# Designing an antibody Fv against Clostridium immunity protein Imm6

Target, Imm6: MIIKLDGICENGKAAVALIMSEITLNSIEQHNTEYKFCRDAIDMCWEWLEGGNVNKYEICSLIANDNKCLADITSNTEDDKLGNKYGTIMISVSYVAWQAYNKENNYHYPQYLEIIDDEYLVELIKDLIEIDKFITEEI

Starting Fv, with heavy (HC) and light (LC) chains each numbered sequentially: VH: EVQLVESGGGLVQPGGSLRLSCAASGFTLSSNLMHWVRQAPGKGLEWVASINTKTGSTSYADSVKGRFTISADTSKNTAYLQMNSLRAEDTAVYYCARFFIRTPGFGNAIGYWGQGTLVTVSS VL: DIQMTQSPSSLSASVGDRVTITCRASQSIYGFLAWYQQKPGKAPKLLIYSARFLQSGVPSRFSGSRSGTDFTLTISSLQPEDFATYYCQQTFEYPFTFGQGTKVEIK

Predicted starting complex, target first:
Amino acid sequence: MIIKLDGICENGKAAVALIMSEITLNSIEQHNTEYKFCRDAIDMCWEWLEGGNVNKYEICSLIANDNKCLADITSNTEDDKLGNKYGTIMISVSYVAWQAYNKENNYHYPQYLEIIDDEYLVELIKDLIEIDKFITEEI
Amino acid sequence: EVQLVESGGGLVQPGGSLRLSCAASGFTLSSNLMHWVRQAPGKGLEWVASINTKTGSTSYADSVKGRFTISADTSKNTAYLQMNSLRAEDTAVYYCARFFIRTPGFGNAIGYWGQGTLVTVSS
Amino acid sequence: DIQMTQSPSSLSASVGDRVTITCRASQSIYGFLAWYQQKPGKAPKLLIYSARFLQSGVPSRFSGSRSGTDFTLTISSLQPEDFATYYCQQTFEYPFTFGQGTKVEIK
């Protein structure tokens, strides 16, 4: 499948990433111990996108920091299916962080953002389409 | 299919120069983080250099900084390693490598390796 | 620079044995760690990325785990084709350092 993002503005691409994270979060049980952190992380990214008082460093702190972060949650989750879901949310948040740097014309990224580009977003969309397609075909 | 093919290795005297090429196919080089990794005979792996082909940003291991230059020509879908002032300790198999791009787990690893090209620096 | 201390440097085990290889990072790298397998005369092959995610086509007997800065590659039931050298690599910040390698020999 070929997915093209031509004609979508950069804010629109960030919104697509956040929509993918919303779909992923909706598949995680709300009683899950990491659900609230993921919810809060996605909300902070929406606030940035909507012009709120959130900067690129605060978005990066959701990905990697010494307290609580998506990189730790993802790598410490033993259930592969749930770990993949946290990883998807981490990819979405990472894409938003990357866009936040680009919006300021700041290309001195943290090293873990250097692999982020629009193909990362395309791969995210492909993975969620395959999950939805599989579920639909089983019904 | 993603494929990386190194070339340009050979025998060179200390102080000499070589240019290694990495021809890529199955993907477009223009938005990639490309690497050179080397392995001296009987030794472990050592990261050498990286280039972000979108931004042109480069990084080098301290052991090669100032002597080696990584570059890319996106019109030829090829990455290069220019090696100057070669030393005996630069003797190694040199691998071209591409960061793995996948969404589960975010792909922070080298998923694609070339076959390697041998560089021998000897009198 | 982040140092990756890999152990043991070599080991011998029988087919069917559980094998454990460890890497310790000198500072936090979160989950940015990969495991590679290299057979003699061949390029390395990715086994595990992001500390615990199995690369496509890699047998399920391979697994990765993390506890803080300690990372573990486990082979649950060693097979003859698992004779190789194994490397960890941190991918959190430049330089992307490798562990020194672990040679696994089949008894």

All structures and outcomes here are computed predictions; no binding was measured.

## Step 1

HC p.Phe99Tyr + p.Pro104Tyr increases predicted affinity and becomes the parent sequence. In CDR-H3, the larger Tyr104 keeps proline's contact with target Asn84 and reaches Gly87, where the lack of a side chain may leave room for a ring. HC position 99 loses target Ile115, but the two edits' effects cannot be separated.

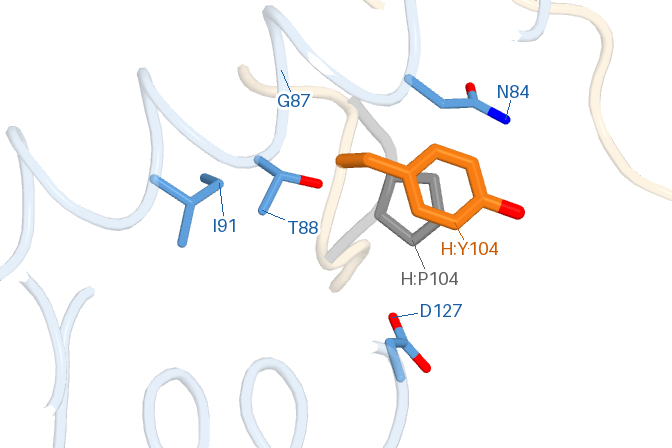
HC p.Pro104Tyr, with the old side chain gray, the new one orange, and target residues including Asn84 and Gly87 blue. Only one of the repeated predictions is pictured each time, with dashes for its possible hydrogen bonds; only those that persist from model to model count as bonds in the text.

## Step 2

HC p.Tyr104Trp + LC p.Tyr30Phe + p.Phe32Asn + p.Phe53His scores far below the parent sequence. No reliable pose emerges, so the new contacts are unknown. Plausible costs include the LC Tyr30 hydroxyl, which could supply the bond to target Asp66, and the LC Phe32 ring, which lay against target Met90 and Tyr112.

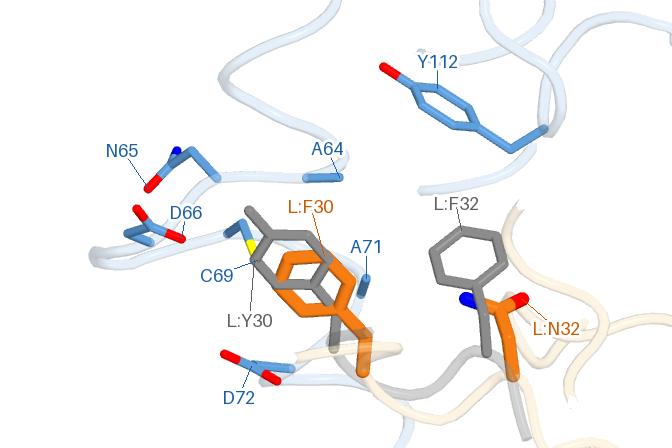
LC p.Tyr30Phe + p.Phe32Asn with target Asp66, Ala71 and Tyr112.

## Step 3

With HC p.Leu33Gly + p.Ile101Thr + LC p.Phe92Asn + p.Tyr94Ser, predicted affinity decreases sharply. Smaller residues replace those covering target Ile115, Tyr120, Tyr112 and Glu114. The complex cannot be modelled with confidence, perhaps because too much nonpolar surface is removed.

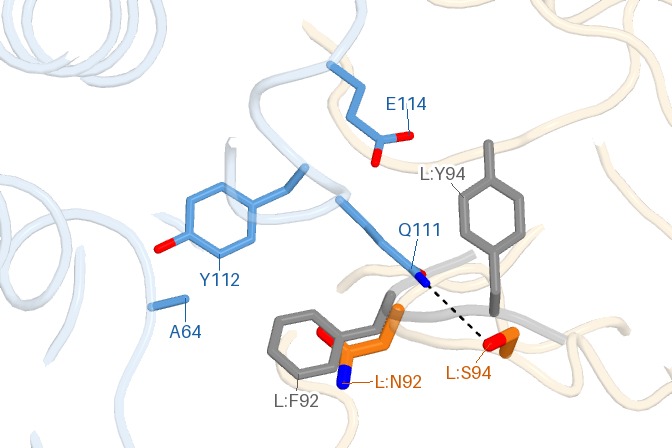
LC p.Phe92Asn + p.Tyr94Ser with target Gln111, Tyr112 and Glu114.

## Step 4

HC p.Phe100Glu + p.Tyr104Lys + LC p.Tyr30Ser + p.Arg52Gly is predicted to impair binding severely. LC Ser30 bonds to the backbone of target Asn65 but lacks tyrosine's broad packing. LC Gly52 gives up arginine's salt bridge to target Asp80 and its hydrogen bonds to the Thr77 and Glu78 backbone, probably a costly loss at this acidic patch.

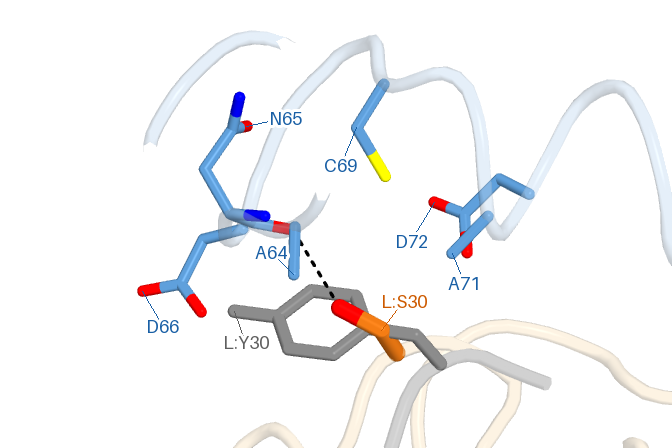
LC p.Tyr30Ser with target Ala64, Asn65 and Asp66.

## Step 5

HC p.Leu29Ser + p.Asn32His + p.Leu33Ile + p.Ile101Pro scores above the parent sequence and replaces it. Where HC Asn32 had no lasting contact, histidine lies against target Ile115 and hydrogen-bonds to Asp117 and the Glu114 backbone. Its ring offers both a flat face and polar nitrogens, which seems to suit this mixed surface.

HC Ser29 also reaches target Glu119, and HC Ile33 adds target Glu114 while keeping Ile115. Together these CDR-H1 gains may outweigh the loss of target Tyr120 at HC position 101.

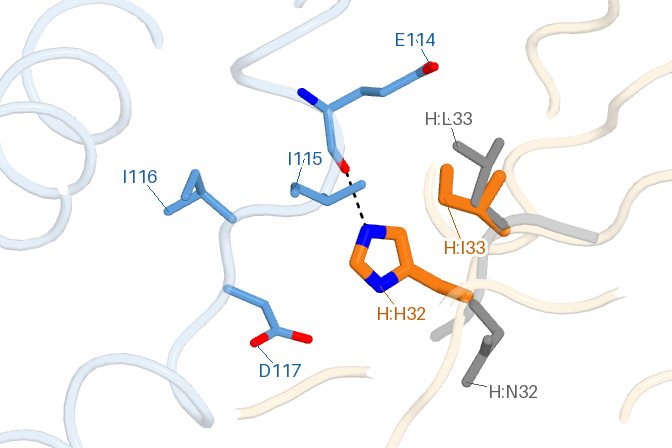
HC p.Asn32His + p.Leu33Ile with target Glu114, Ile115 and Asp117.

## Step 6

After HC p.Asn52Asp + LC p.Tyr30Ser + p.Ala51Gly, predicted affinity decreases greatly. LC Ser30 stays near target Ala64 and Asn65 but loses Asp66, Cys69 and Asp72, apparently for lack of reach. The other edits remove only glancing contacts, although HC Asp52 may also be repelled by target Glu114.

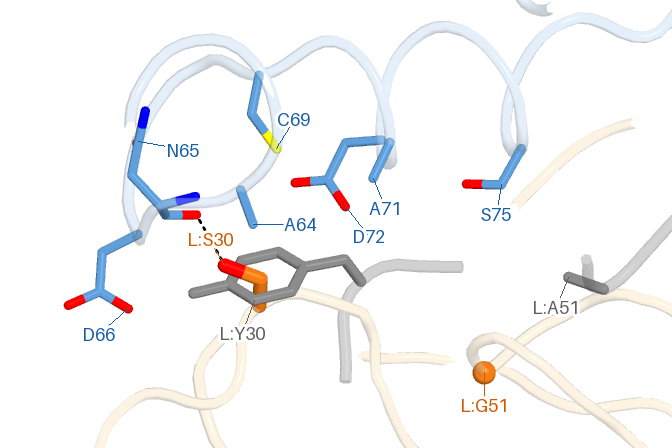
LC p.Tyr30Ser + p.Ala51Gly with target Asp66, Asp72 and Ser75.

## Step 7

HC p.His32Asn + p.Gly107Met is predicted to impair binding. The restored HC Asn32 merely grazes target Asp117, without histidine's hydrogen bonds or packing, and HC Met107 finds no stable partner. This supports a role for histidine, though methionine may carry its own cost.

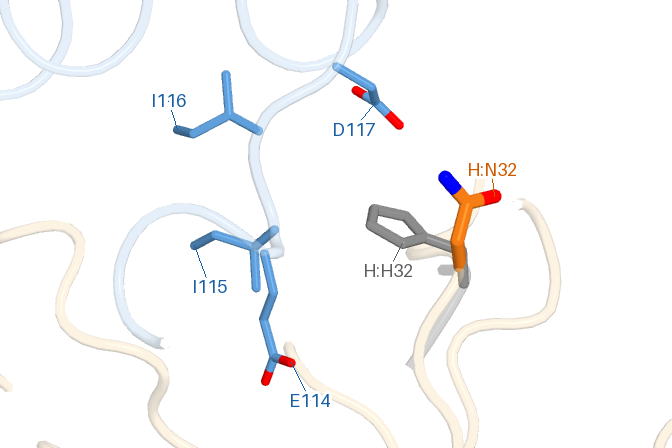
HC p.His32Asn with target Glu114, Ile115 and Asp117.

## Step 8

HC p.His32Ser + p.Asn108Gly + LC p.Tyr30Thr + p.Phe53Thr scores far below the parent sequence. Every side chain shrinks, and contacts thin accordingly. HC Ser32 disengages, HC Gly108 only brushes target Ile115, LC Thr30 loses the bond to target Asp66, and LC Thr53 leaves target Thr74, Gly83 and Asn84.

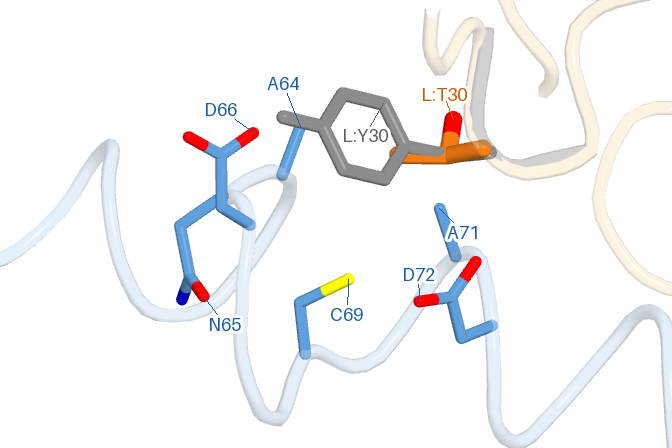
LC p.Tyr30Thr with target Ala64, Asp66 and Asp72.

## Step 9

With HC p.His32Asp + p.Arg102Asn + p.Tyr104Lys, predicted affinity decreases. HC Asp32 puts a negative charge beside target Asp117, probably turning a hydrogen bond into repulsion. HC Lys104 only skims target Asn84, and a new bond from the HC Asn102 backbone to target Tyr120 appears insufficient compensation.

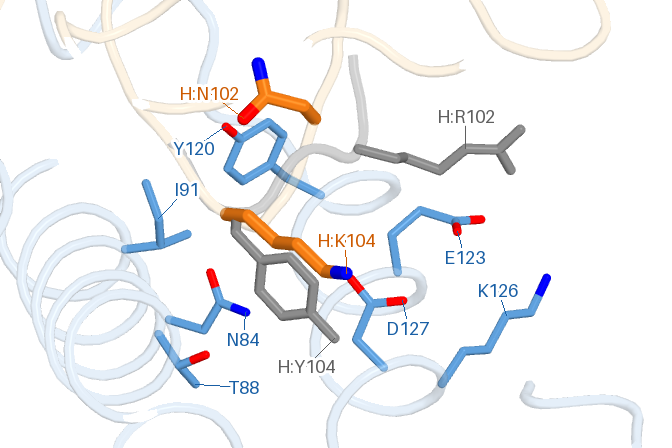
HC p.Arg102Asn + p.Tyr104Lys with target Asn84, Tyr120 and Glu123.

## Step 10

HC p.Ile33Leu + LC p.Tyr30Thr + p.Arg52Lys scores below the parent sequence. LC Lys52 keeps the charge yet loses target Asp80 and the Glu78 backbone, suggesting that arginine's forked guanidinium group matters. LC Thr30 again misses target Asp66, while HC Leu33 and His32 both lose target Ile115.

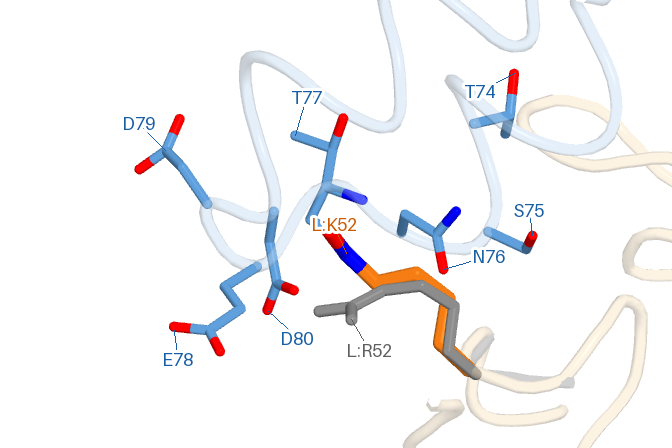
LC p.Arg52Lys with target Thr77, Glu78 and Asp80.

## Step 11

HC p.Ser30Gly + LC p.Gly31Asn + p.Arg52Lys decreases predicted affinity. LC Asn31 gains hydrogen bonds to target Thr74 and the Ala71 backbone, while HC position 30 remains marginal. LC Lys52 again forfeits target Glu78 and Asp80, which may outweigh those gains.

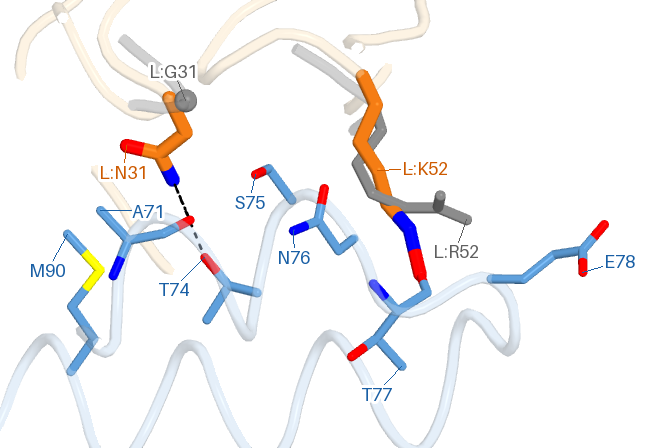
LC p.Gly31Asn + p.Arg52Lys with target Ala71, Thr74 and Thr77.

## Step 12

HC p.Ser29Ala + p.Ile33Arg + p.Tyr104Lys + LC p.Tyr94His is predicted to impair binding greatly. HC Arg33 forms a salt bridge with target Glu114, but HC His32 and LC position 94 lose their bonds to that residue. Packing against target Ile115, Glu119 and Asn84 also diminishes. The new charge pair seems a poor exchange.

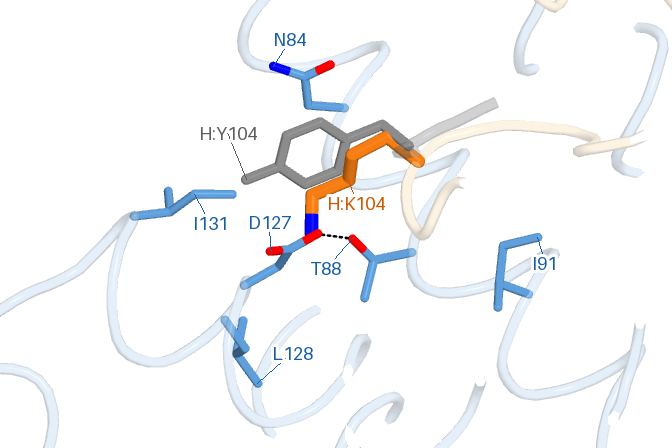
HC p.Tyr104Lys with target Asn84, Thr88 and Ile91.

## Step 13

After HC p.Gly105Arg + p.Asn108Phe, predicted affinity decreases. HC Arg105 hydrogen-bonds to target Asn84 and HC Phe108 adds target Tyr112, so the local contacts do not explain the result. The added bulk may shift other residues: HC Phe106 loses target Ala71, and LC Phe53 loses target Thr74.

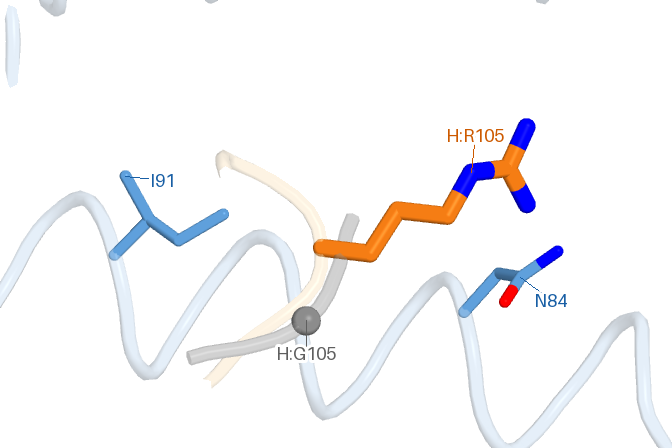
HC p.Gly105Arg with target Asn84 and Ile91.

## Step 14

HC p.Ile33Tyr + p.Arg102Trp + p.Gly105Leu + LC p.Phe32Tyr scores far below the parent sequence. HC Trp102 and Leu105 settle against target Glu123 and Gly87, and HC Tyr33 bonds to target Glu114. However, HC positions 32 and 33 lose target Ile115, and LC Tyr32 loses target Met90. Those hydrophobic contacts may be worth more.

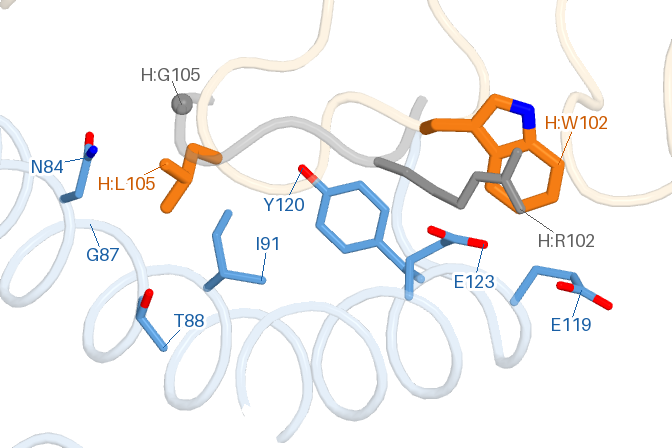
HC p.Arg102Trp + p.Gly105Leu with target Gly87, Ile91 and Glu123.

## Step 15

With HC p.Lys54Gly + p.Arg102His + p.Gly105Asn + LC p.Phe96Val, predicted affinity decreases steeply. The replaced residues made only faint contacts, and both new CDR-H3 residues bond through their backbones to target Tyr120. The cost may be indirect, since HC His32 loses target Glu114 and Ile115, or electrostatic, since positive charges disappear near target Asp117 and Glu123.

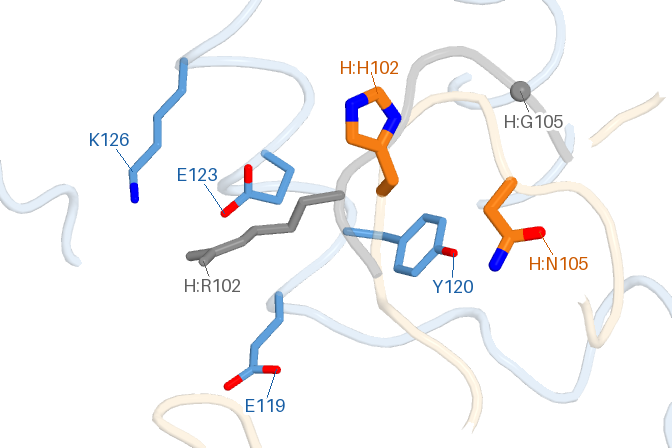
HC p.Arg102His + p.Gly105Asn with target Tyr120 and Glu123.

## Step 16

HC p.Ser57Arg + p.Ala109His + p.Ile110Leu is predicted to improve binding and is kept. HC Arg57 just reaches target Tyr109 and Gln111, the other two residues make no persistent contact, and LC Tyr30 loses target Cys69. Contacts do not explain the gain; attraction to the acidic target or better loop support is possible.

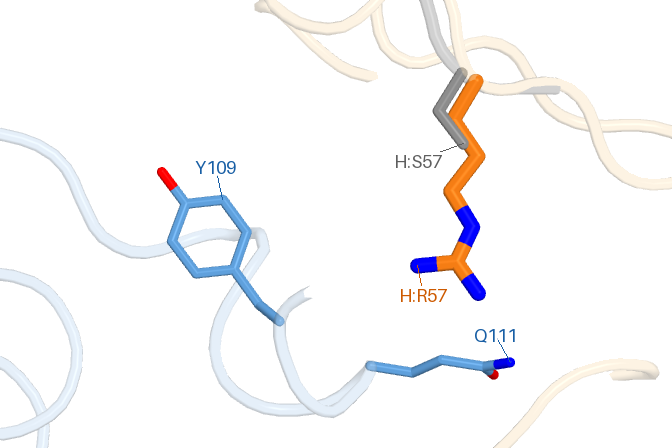
HC p.Ser57Arg with target Tyr109 and Gln111.

## The resulting design

The best design carries the edits of steps 1, 5 and 16 and scores far above the starting Fv, with a confidently predicted interface.

Final sequence: VH: EVQLVESGGGLVQPGGSLRLSCAASGFTSSSHIMHWVRQAPGKGLEWVASINTKTGRTSYADSVKGRFTISADTSKNTAYLQMNSLRAEDTAVYYCARYFPRTYGFGNHLGYWGQGTLVTVSS VL: DIQMTQSPSSLSASVGDRVTITCRASQSIYGFLAWYQQKPGKAPKLLIYSARFLQSGVPSRFSGSRSGTDFTLTISSLQPEDFATYYCQQTFEYPFTFGQGTKVEIK

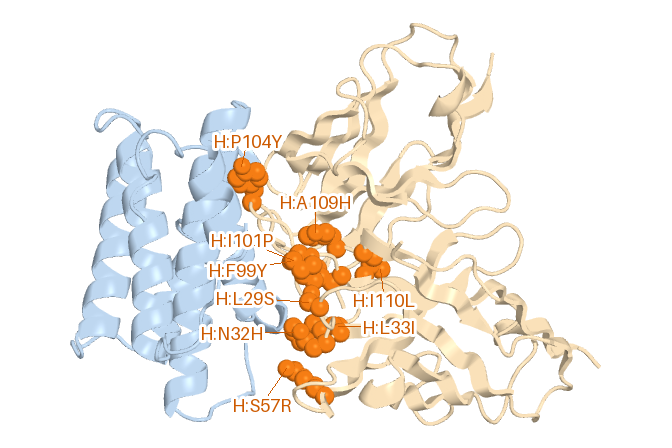
The final complex, with Imm6 pale blue, the Fv pale orange, and side chains that differ from the start as orange spheres.

## What Imm6 wants from a binder

The predictions favor aromatic packing combined with hydrogen-bond donors and positive charges facing Imm6's acidic residues. In the light chain, this means LC Tyr30 at target Asp66, LC Tyr94 at target Glu114, and LC Arg52 and Arg66 at target Asp80 and Asp72, respectively. LC Phe32, Phe53 and Phe92 cover the surface around target Met90, Thr74 and Tyr112.

In the heavy chain, the favored arrangement surrounds target Ile115 with HC His32, Ile33, Tyr99 and Asn108, while HC Lys54 pairs with target Asp117. HC Thr103 bonds to target Asp127, and the rings of HC Tyr104 and Phe106 rest on target Asn84 and Met90.

The predictions disfavor shrinking the interface aromatics, replacing LC Arg52 even with lysine, placing an acid beside target Asp117, and enlarging HC Ile33 or Gly105. Every step combines edits, so these preferences are inferences, but new contacts repeatedly fail to make up for disturbing the established ones.